# Nanobody designs against a DUF1488 domain-containing protein

Target, a DUF1488 domain-containing protein from Gammaproteobacteria: MNNEYRGMSVSAIKELVKNTDKNIVAIAKPYCGSFLQGQGYILNIVDGDQVFIVASYRSNMKLYKRADALLNDAHDMGLTSVRFDFEPNEN

Starting nanobody, numbered sequentially along the chain: QVQLVESGGGLVQAGGSLRLSCAASGSDFFLLGMGWYRQAPGKQRELVAVIDVNGDTKYADSVEGRSTISSDNAKNTVYLQLSSLKPEDTAVYYCNADVYNVRERGKIDTYWGQGTQVTVSS

Co-folded model of the target and the binder:
Amino acid sequence: MNNEYRGMSVSAIKELVKNTDKNIVAIAKPYCGSFLQGQGYILNIVDGDQVFIVASYRSNMKLYKRADALLNDAHDMGLTSVRFDFEPNEN
Amino acid sequence: QVQLVESGGGLVQAGGSLRLSCAASGSDFFLLGMGWYRQAPGKQRELVAVIDVNGDTKYADSVEGRSTISSDNAKNTVYLQLSSLKPEDTAVYYCNADVYNVRERGKIDTYWGQGTQVTVSS
């Protein structure tokens, strides 16, 4: 099975970060949308083989229009770093 | 694979109203935004209205004040209510969507519907 992407609220991710012994990796992926000018970001939370998309109560995916808003959410979740992936890496 | 199905087009008299619908179906995707474009014969395709996943909207000047775009995120469906229709609103209306495709490592793709004809008679 491929990695599964699931929506997860900021509060649920905060509990995950608080209660796990594993390193949680936060990855911000840029989005340059065709509908609205400007860039946005999609925040992925990687816990081993699982990938969670930060969600809001309005939708199952939160689109960040500003990087500082993304960083504030990451800080509130208890994360200590965020990686911005502009290009894929191969190991 | 995402499929967009439009409905609600047809023939209407000037001054009338129409509600267009577009439903996105498929698996392994998250919607980033949906919108409506239109193309009249001999003209370029133009934006009508768009709404993103945050609920932020943008309207073309030609329909602002007489159109409303809305979404039902639970149904992956976008609606365009057009009122005070004019003959110059006659066009094929196309739904489109930007998606976050989880099967392709989060690739962002744009999908288009087949279009629905709106004809406004005087």
């Amino acid at each position: 099975m491929n990695n599964e992407y699931r929506g997860m609220s900021v509060s649920a991710i905060k509990e995950l970060v608080k209660n796990t012994d594993k390193n949680i990796v936060a990855i911000a992926k840029p989005y340059c949308g065709s509908f609205l000018q400007g860039q946005g970001y999609i925040l992925n939370i990687v816990d081993g083989d699982q990938v969670f998309i930060v969600a809001s109560y309005r939708s199952n995916m939160k689109l960040y229009k500003r990087a500082d808003a993304l960083l504030n959410d990451a800080h509130d979740m208890g994360l200590t770093s965020v990686r911005f992936d502009f290009e894929p890496n191969e190991n | 694979q995402v499929q967009l199905v439009e409905s609600g087009g047809g023939l209407v008299q000037a001054g009338g109203s129409l509600r267009l619908s577009c439903a996105a179906s498929g698996s392994d995707f998250f919607l980033l935004g949906m919108g409506w474009y239109r193309q009249a014969p001999g003209k370029q395709r133009e934006l009508v209205a768009v709404i993103d996943v945050n609920g932020d909207t943008k309207y073309a000047d030609s329909v602002e004040g007489r159109s409303t775009i809305s979404s039902d995120n639970a149904k992956n469906t976008v609606y365009l209510q057009l009122s005070s229709l004019k003959p110059e609103d006659t066009a094929v209306y196309y739904c489109n969507a930007d998606v976050y495709n989880v099967r392709e490592r989060g690739k962002i793709d744009t999908y288009w519907g087949q279009g629905t004809q709106v004809t406004v008679s005087s």

No binder here was made or tested; all structures and binding effects are predictions.

## Gly33→Ala

Gly33→Ala, when placed in the starting design, shifted predicted binding favorably. In the binder's CDR1, the glycine had grazed target Phe35, and the alanine grazed target Tyr31 instead. Nearby, binder Phe30 gained contact with target Gly7, Ala55 and Ser59 but left Asn60. Binder Leu32 lost target Ile42, and binder Asn54 lost a backbone hydrogen bond to target Arg58. Alanine restricts the backbone more than glycine, so it may have helped by settling the loop. This design became the parent.

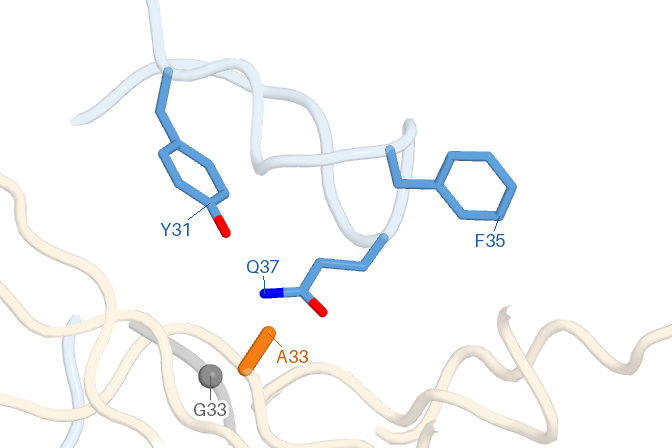
Gly33→Ala near target Tyr31, Phe35 and Gln37, with the old side chain in gray, the new one in orange and target residues in blue. In every panel, a dashed line is a polar contact in that particular model; only those that persist from model to model count as bonds in the text.

## Leu32→Met and Val50→Thr

Carrying Leu32→Met and Val50→Thr, the binder was predicted to bind worse than the parent. Leu32 in CDR1 had rested against target Tyr31 and Met61, while Val50 in CDR2 only brushed target Gln37. The new complex could not be modelled reliably. Methionine's flexibility or threonine's polarity could have been responsible, and neither swap was kept.

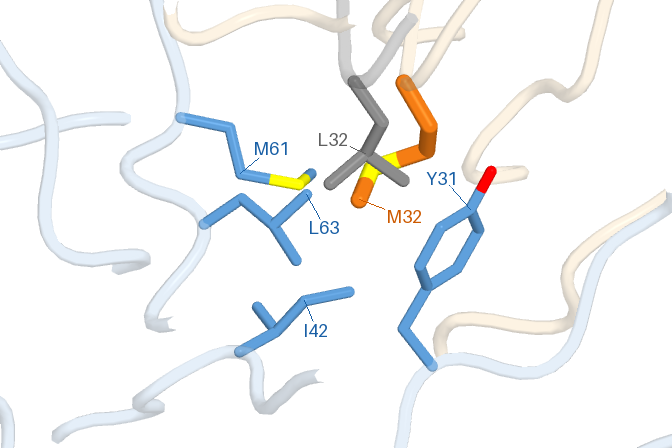
Leu32→Met with target Tyr31, Ile42, Met61 and Leu63.

## Asp52→Tyr and Gly106→Asn

In the presence of Asp52→Tyr and Gly106→Asn, predicted binding appeared greatly diminished. Asp52 in CDR2 had lain against target Leu63 and formed a salt bridge with Lys65, which neutral tyrosine cannot do. Gly106 in CDR3 had lightly touched target Tyr5 and Lys29. No trustworthy pose emerged, and the parent stayed.

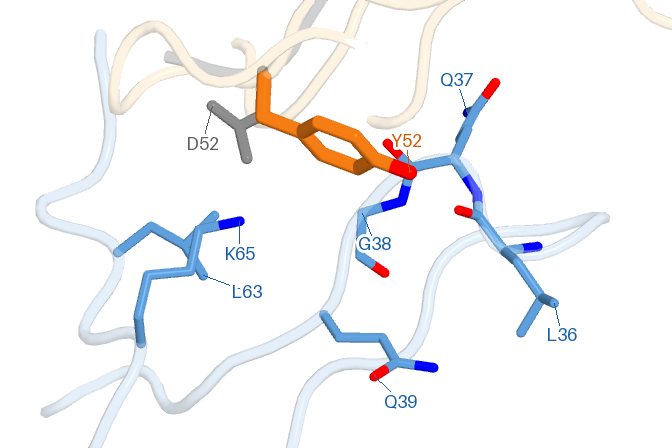
Asp52→Tyr laid onto the parent's pose, near target Leu36, Gln37, Leu63 and Lys65.

## Ala33→Tyr and Asp52→Tyr

With Ala33→Tyr and Asp52→Tyr on the binder, computed affinity fell far below the parent's. The binder's placement was again uncertain. The charge facing target Lys65 was gone once more, and a large ring replaced the methyl group beside target Tyr31. Crowding may have added to the loss, and both swaps were dropped.

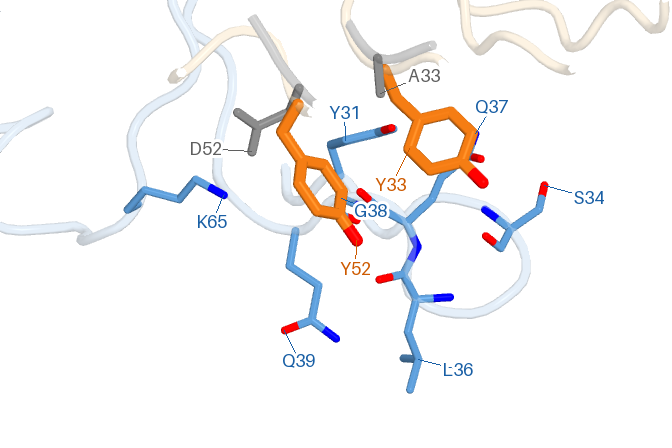
Asp52→Tyr and Ala33→Tyr laid onto the parent's pose, near target Tyr31, Ser34, Leu36 and Lys65.

## Phe29→Ser and Phe30→Trp

The outcome of Phe29→Ser and Phe30→Trp was a predicted gain in binding. In CDR1, Phe29 had skimmed target Ser59, whereas the serine made no lasting contact. Trp30 kept the phenylalanine's contacts with target Ile53 and Met61 and exchanged Gly7, Ala55 and Ser59 for Arg6 and Asn60. Its broader ring may suit this partly hydrophobic patch, though the swaps came together.

Binder Leu32 regained target Ile42, binder Asn54 settled against target Leu63, and binder Arg105 gained a backbone hydrogen bond to target Lys29. Binder Leu31 gave up backbone hydrogen bonds with target Ser59 and Met61, and binder Val53 left target Asn60. This design became the parent.

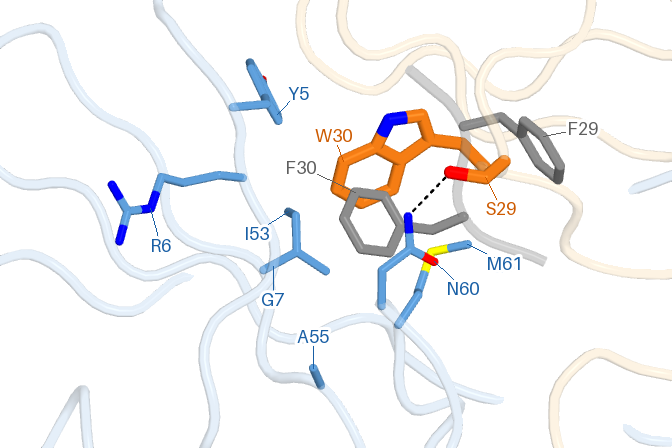
Phe30→Trp and Phe29→Ser, with target Arg6, Ile53, Asn60 and Met61.

## Ser29→Gly and Arg105→Lys

Ser29→Gly with Arg105→Lys, compared with the parent, was predicted to reduce affinity. Neither residue at binder position 29 held a steady target contact, and Lys105 in CDR3 kept the arginine's backbone hydrogen bonds to target Tyr5 and Lys29. These contacts did not explain the loss, and the parent was retained.

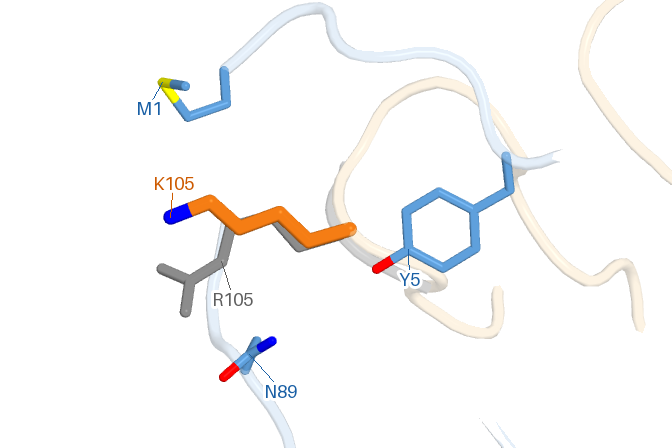
Arg105→Lys with target Met1, Tyr5 and Asn89.

## Ser29→Phe

Ser29→Phe, when placed in the parent, shifted predicted binding unfavorably. Neither side chain engaged the target consistently, so the contacts offered no explanation. Reversing this swap alone did suggest that serine had contributed to the earlier gain. The parent kept Ser29.

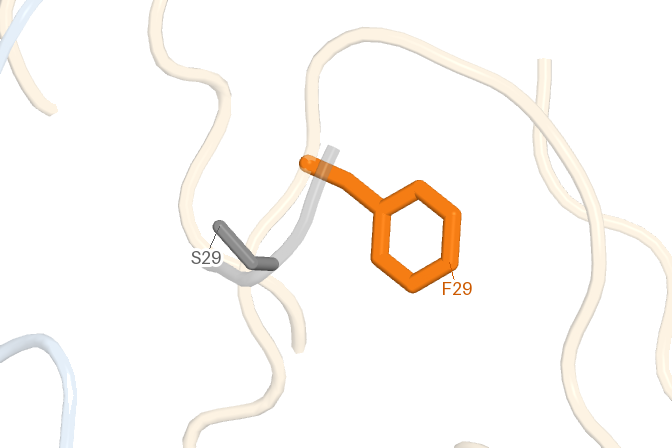
Ser29→Phe, with the parent laid onto the new pose and no target residue close enough to draw.

## Asp56→Leu and Ile108→Arg

Carrying Asp56→Leu and Ile108→Arg, the binder was expected to bind far worse than the parent. Asp56 in CDR2 had formed a salt bridge with target Lys65, and Ile108 in CDR3 had leaned on target Tyr31. The design had no dependable pose. Removing an ion pair or putting a charge into a hydrophobic contact could each have hurt, and both swaps were discarded.

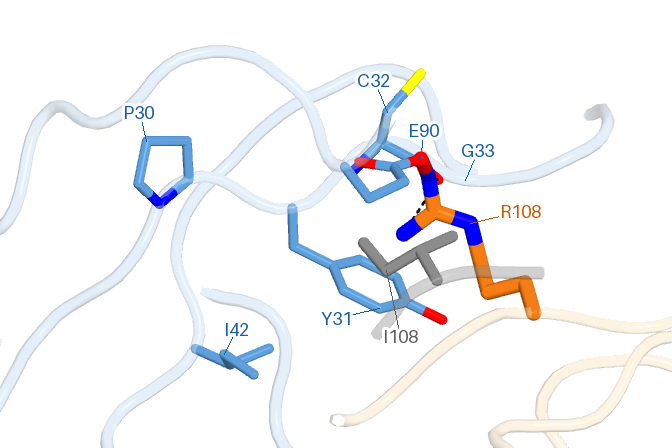
Ile108→Arg with target Pro30, Tyr31, Cys32 and Ile42.

## Asp98→Val and Lys107→Gln

In the presence of Asp98→Val and Lys107→Gln, modelled binding appeared sharply diminished. Asp98 in CDR3 had nestled against target Tyr31, Gly33, Ser34 and Phe35, hydrogen bonding to Tyr31 and to both the side chain and backbone of Ser34. Valine's side chain cannot make such bonds. Binder Lys107 had no stable target contact, making position 98 the likelier cause, though the new pose was unresolved. The parent stayed.

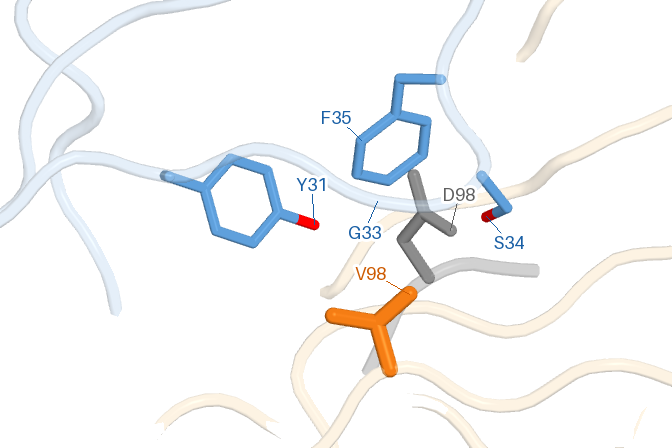
Asp98→Val with target Tyr31, Gly33, Ser34 and Phe35.

## Asn96→Thr and Asp98→Leu

With Asn96→Thr and Asp98→Leu on the binder, predicted affinity decreased steeply relative to the parent. Asn96 in CDR3 had hydrogen bonded to target Ser34 and touched Phe35. Threonine has a shorter reach, and leucine is nonpolar, so the pair probably dismantled the bonding around target Ser34. No convincing complex was found, and neither swap was kept.

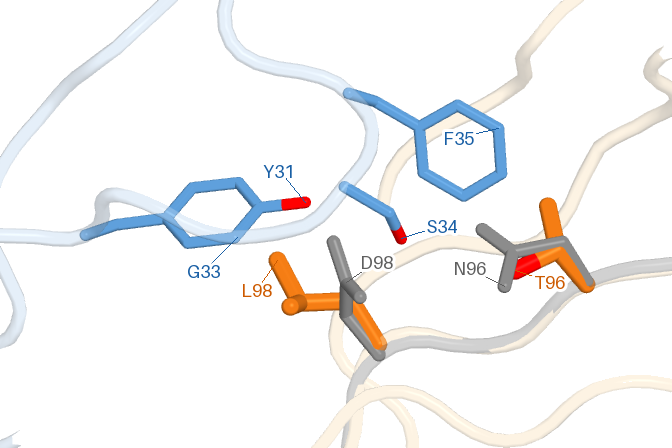
Asp98→Leu and Asn96→Thr laid onto the parent's pose, with target Tyr31, Gly33, Ser34 and Phe35.

## Ser29→Phe and Ile108→Phe

The outcome of Ser29→Phe and Ile108→Phe was a gain in predicted binding. Where binder Ile108 had reached only target Tyr31, Phe108 spread across Lys29, Pro30, Tyr31, Cys32, Ile42 and Glu87, and its backbone hydrogen bonded to Glu87. A backbone hydrogen bond to target Lys29 passed from binder Arg105 to Gly106, and binder Leu32 lost target Ile42.

Binder Phe29 still made no steady contact and had been unfavorable alone in the same parent. The gain therefore probably came from Phe108, whose flat ring covered more of this largely nonpolar surface. The design became the parent with both swaps.

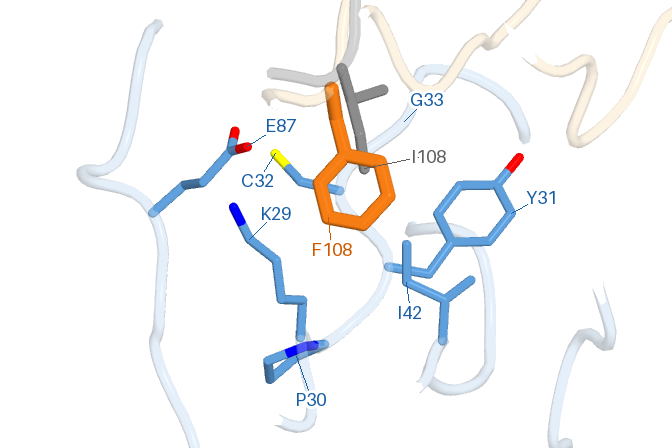
Ile108→Phe with target Lys29, Pro30, Tyr31, Cys32, Ile42 and Glu87.

## Asp98→Tyr

Asp98→Tyr, compared with the parent, was predicted to reduce affinity greatly. The tyrosine still touched target Tyr31 and Gly33 but made none of the aspartate's hydrogen bonds, and the binder shifted. Binder Tyr37 and Asn96 lost their hydrogen bonds to target Ser34, and binder Leu47 lost target Phe35. This lone swap, together with the valine and leucine designs, suggested that the site needs a compact hydrogen bond acceptor. Asp98 was retained.

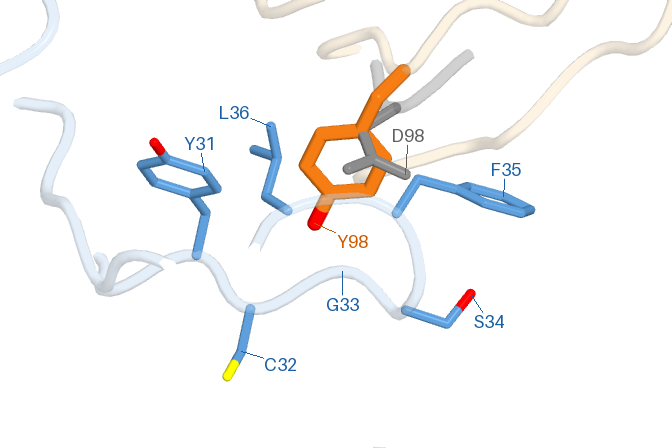
Asp98→Tyr with target Tyr31, Gly33, Ser34 and Phe35.

## Asp52→Phe and Val53→Asp

Asp52→Phe and Val53→Asp, when placed in the parent, shifted predicted binding very unfavorably. Both CDR2 residues left target Leu63 as the pose moved. Phe52 met target Phe35 and Leu36 instead of pairing with Lys65, while Asp53 hydrogen bonded to target Ser59 and the backbone of Asn60.

Binder Asn54 and Phe108 lost their hydrogen bonds to target Leu63 and Glu87 respectively, and binder Tyr100 lost target Met61. The new contacts apparently could not make up for these losses, and the parent stayed.

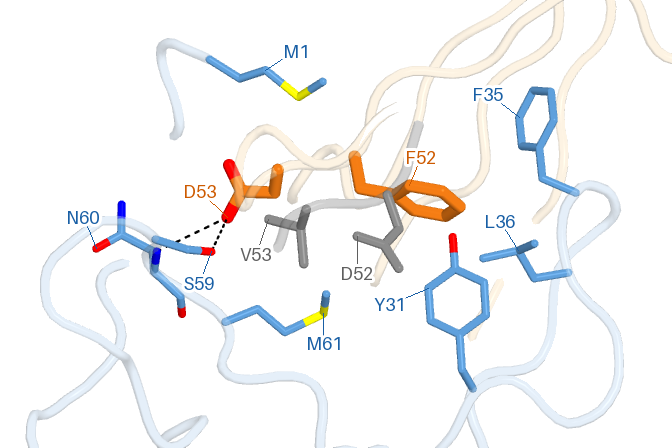
Val53→Asp and Asp52→Phe, with target Phe35, Leu36, Ser59 and Asn60.

## Val53→Leu and Phe108→Leu

Carrying Val53→Leu and Phe108→Leu, the binder was predicted to bind far worse than the parent. Although both swaps preserved hydrophobic character, the binder could not be placed with confidence. Leucine may have been too long for Val53's spot against target Leu63, or unable to match Phe108's broad contact around target Pro30 and Tyr31. Neither was adopted.

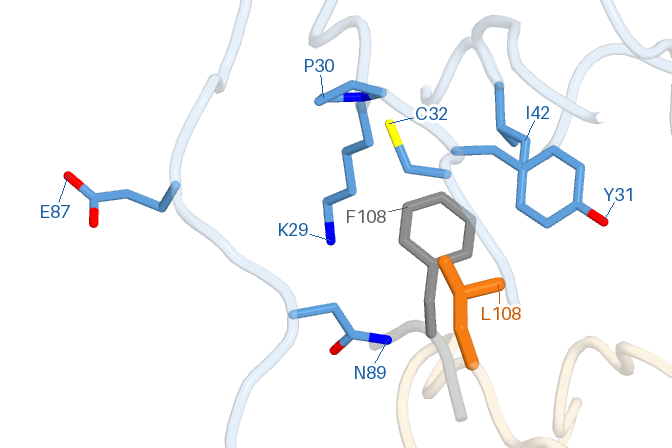
Phe108→Leu with target Lys29, Pro30, Tyr31, Cys32, Ile42 and Glu87.

## Leu32→Phe and Tyr100→Arg

In the presence of Leu32→Phe and Tyr100→Arg, computed binding appeared severely diminished. Tyr100 in CDR3 had lain against target Lys29, Ile42, Asn44, Ile53 and Met61, with a hydrogen bond to Asn44. Arginine would bring positive charge to a mostly hydrophobic patch beside a lysine, while phenylalanine might crowd Leu32's place by target Tyr31 and Met61. The pose was too uncertain to test either idea, and the parent stayed.

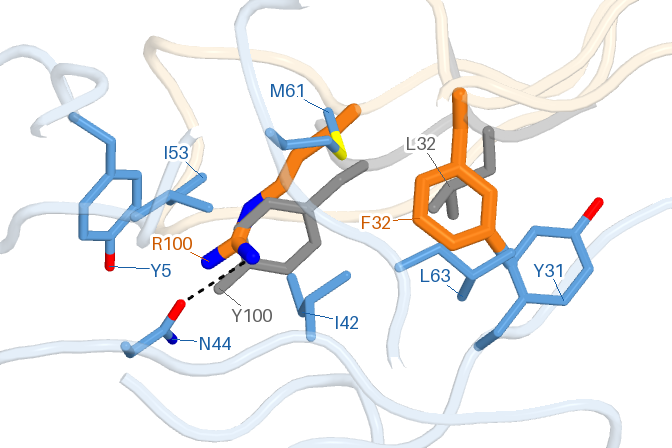
Tyr100→Arg and Leu32→Phe, with target Tyr31, Ile42, Asn44, Ile53 and Met61.

## Trp30→Ile and Asp98→Leu

With Trp30→Ile and Asp98→Leu on the binder, expected affinity dropped far below the parent's. The swaps removed the ring lying against target Arg6, Ile53, Asn60 and Met61, along with the carboxylate bonded to target Tyr31 and Ser34. No reliable pose resulted. Because every design lacking Asp98 had fared poorly, this said little about Ile30, and both swaps were dropped.

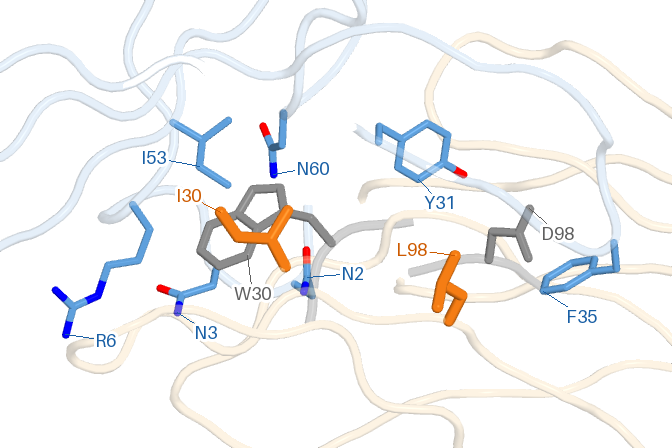
Asp98→Leu and Trp30→Ile, with target Arg6, Tyr31, Phe35, Ile53 and Asn60.

## The final design

The best design came from Ser29→Phe with Ile108→Phe and differed from the start by Phe30→Trp, Gly33→Ala and Ile108→Phe. It was predicted to bind far better than the start, with moderate confidence in its modelled interface.

Final sequence: QVQLVESGGGLVQAGGSLRLSCAASGSDFWLLAMGWYRQAPGKQRELVAVIDVNGDTKYADSVEGRSTISSDNAKNTVYLQLSSLKPEDTAVYYCNADVYNVRERGKFDTYWGQGTQVTVSS

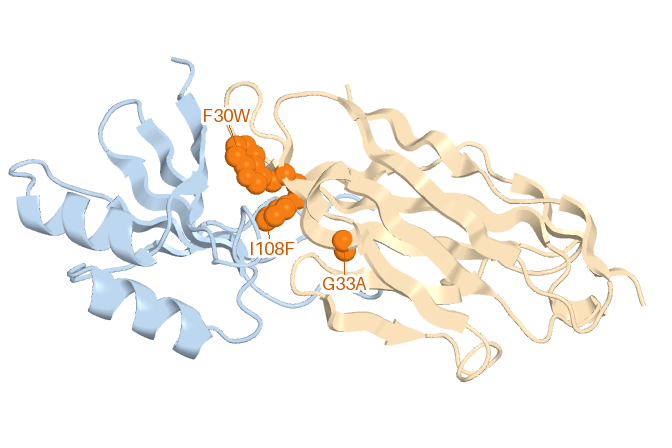
The final complex, with the target in pale blue, the binder in pale orange and the side chains that differ from the start as orange spheres.

## What the target wants from a binder

The predictions favored aromatic rings on the target's hydrophobic patches: binder Phe108 over target Pro30, Tyr31 and Ile42, and binder Trp30 and Tyr100 against target Ile53 and Met61. Of these, Phe108 had the most direct support. They also favored a small alanine at binder position 33, and the best design kept Leu32 beside target Met61 and Val53 beside target Leu63.

The polar sites appeared to need short polar partners. Binder Asp98, helped by Asn96 and framework Tyr37, held the target loop around Ser34, while binder Asp52 and Asp56 paired with target Lys65.

The predictions argued most clearly against putting a hydrophobic or bulky residue in place of Asp98. They also disfavored removing the acids facing target Lys65, introducing charge at binder positions 53, 100 or 108, and shrinking the aromatic rings, although those swaps were only tried in pairs.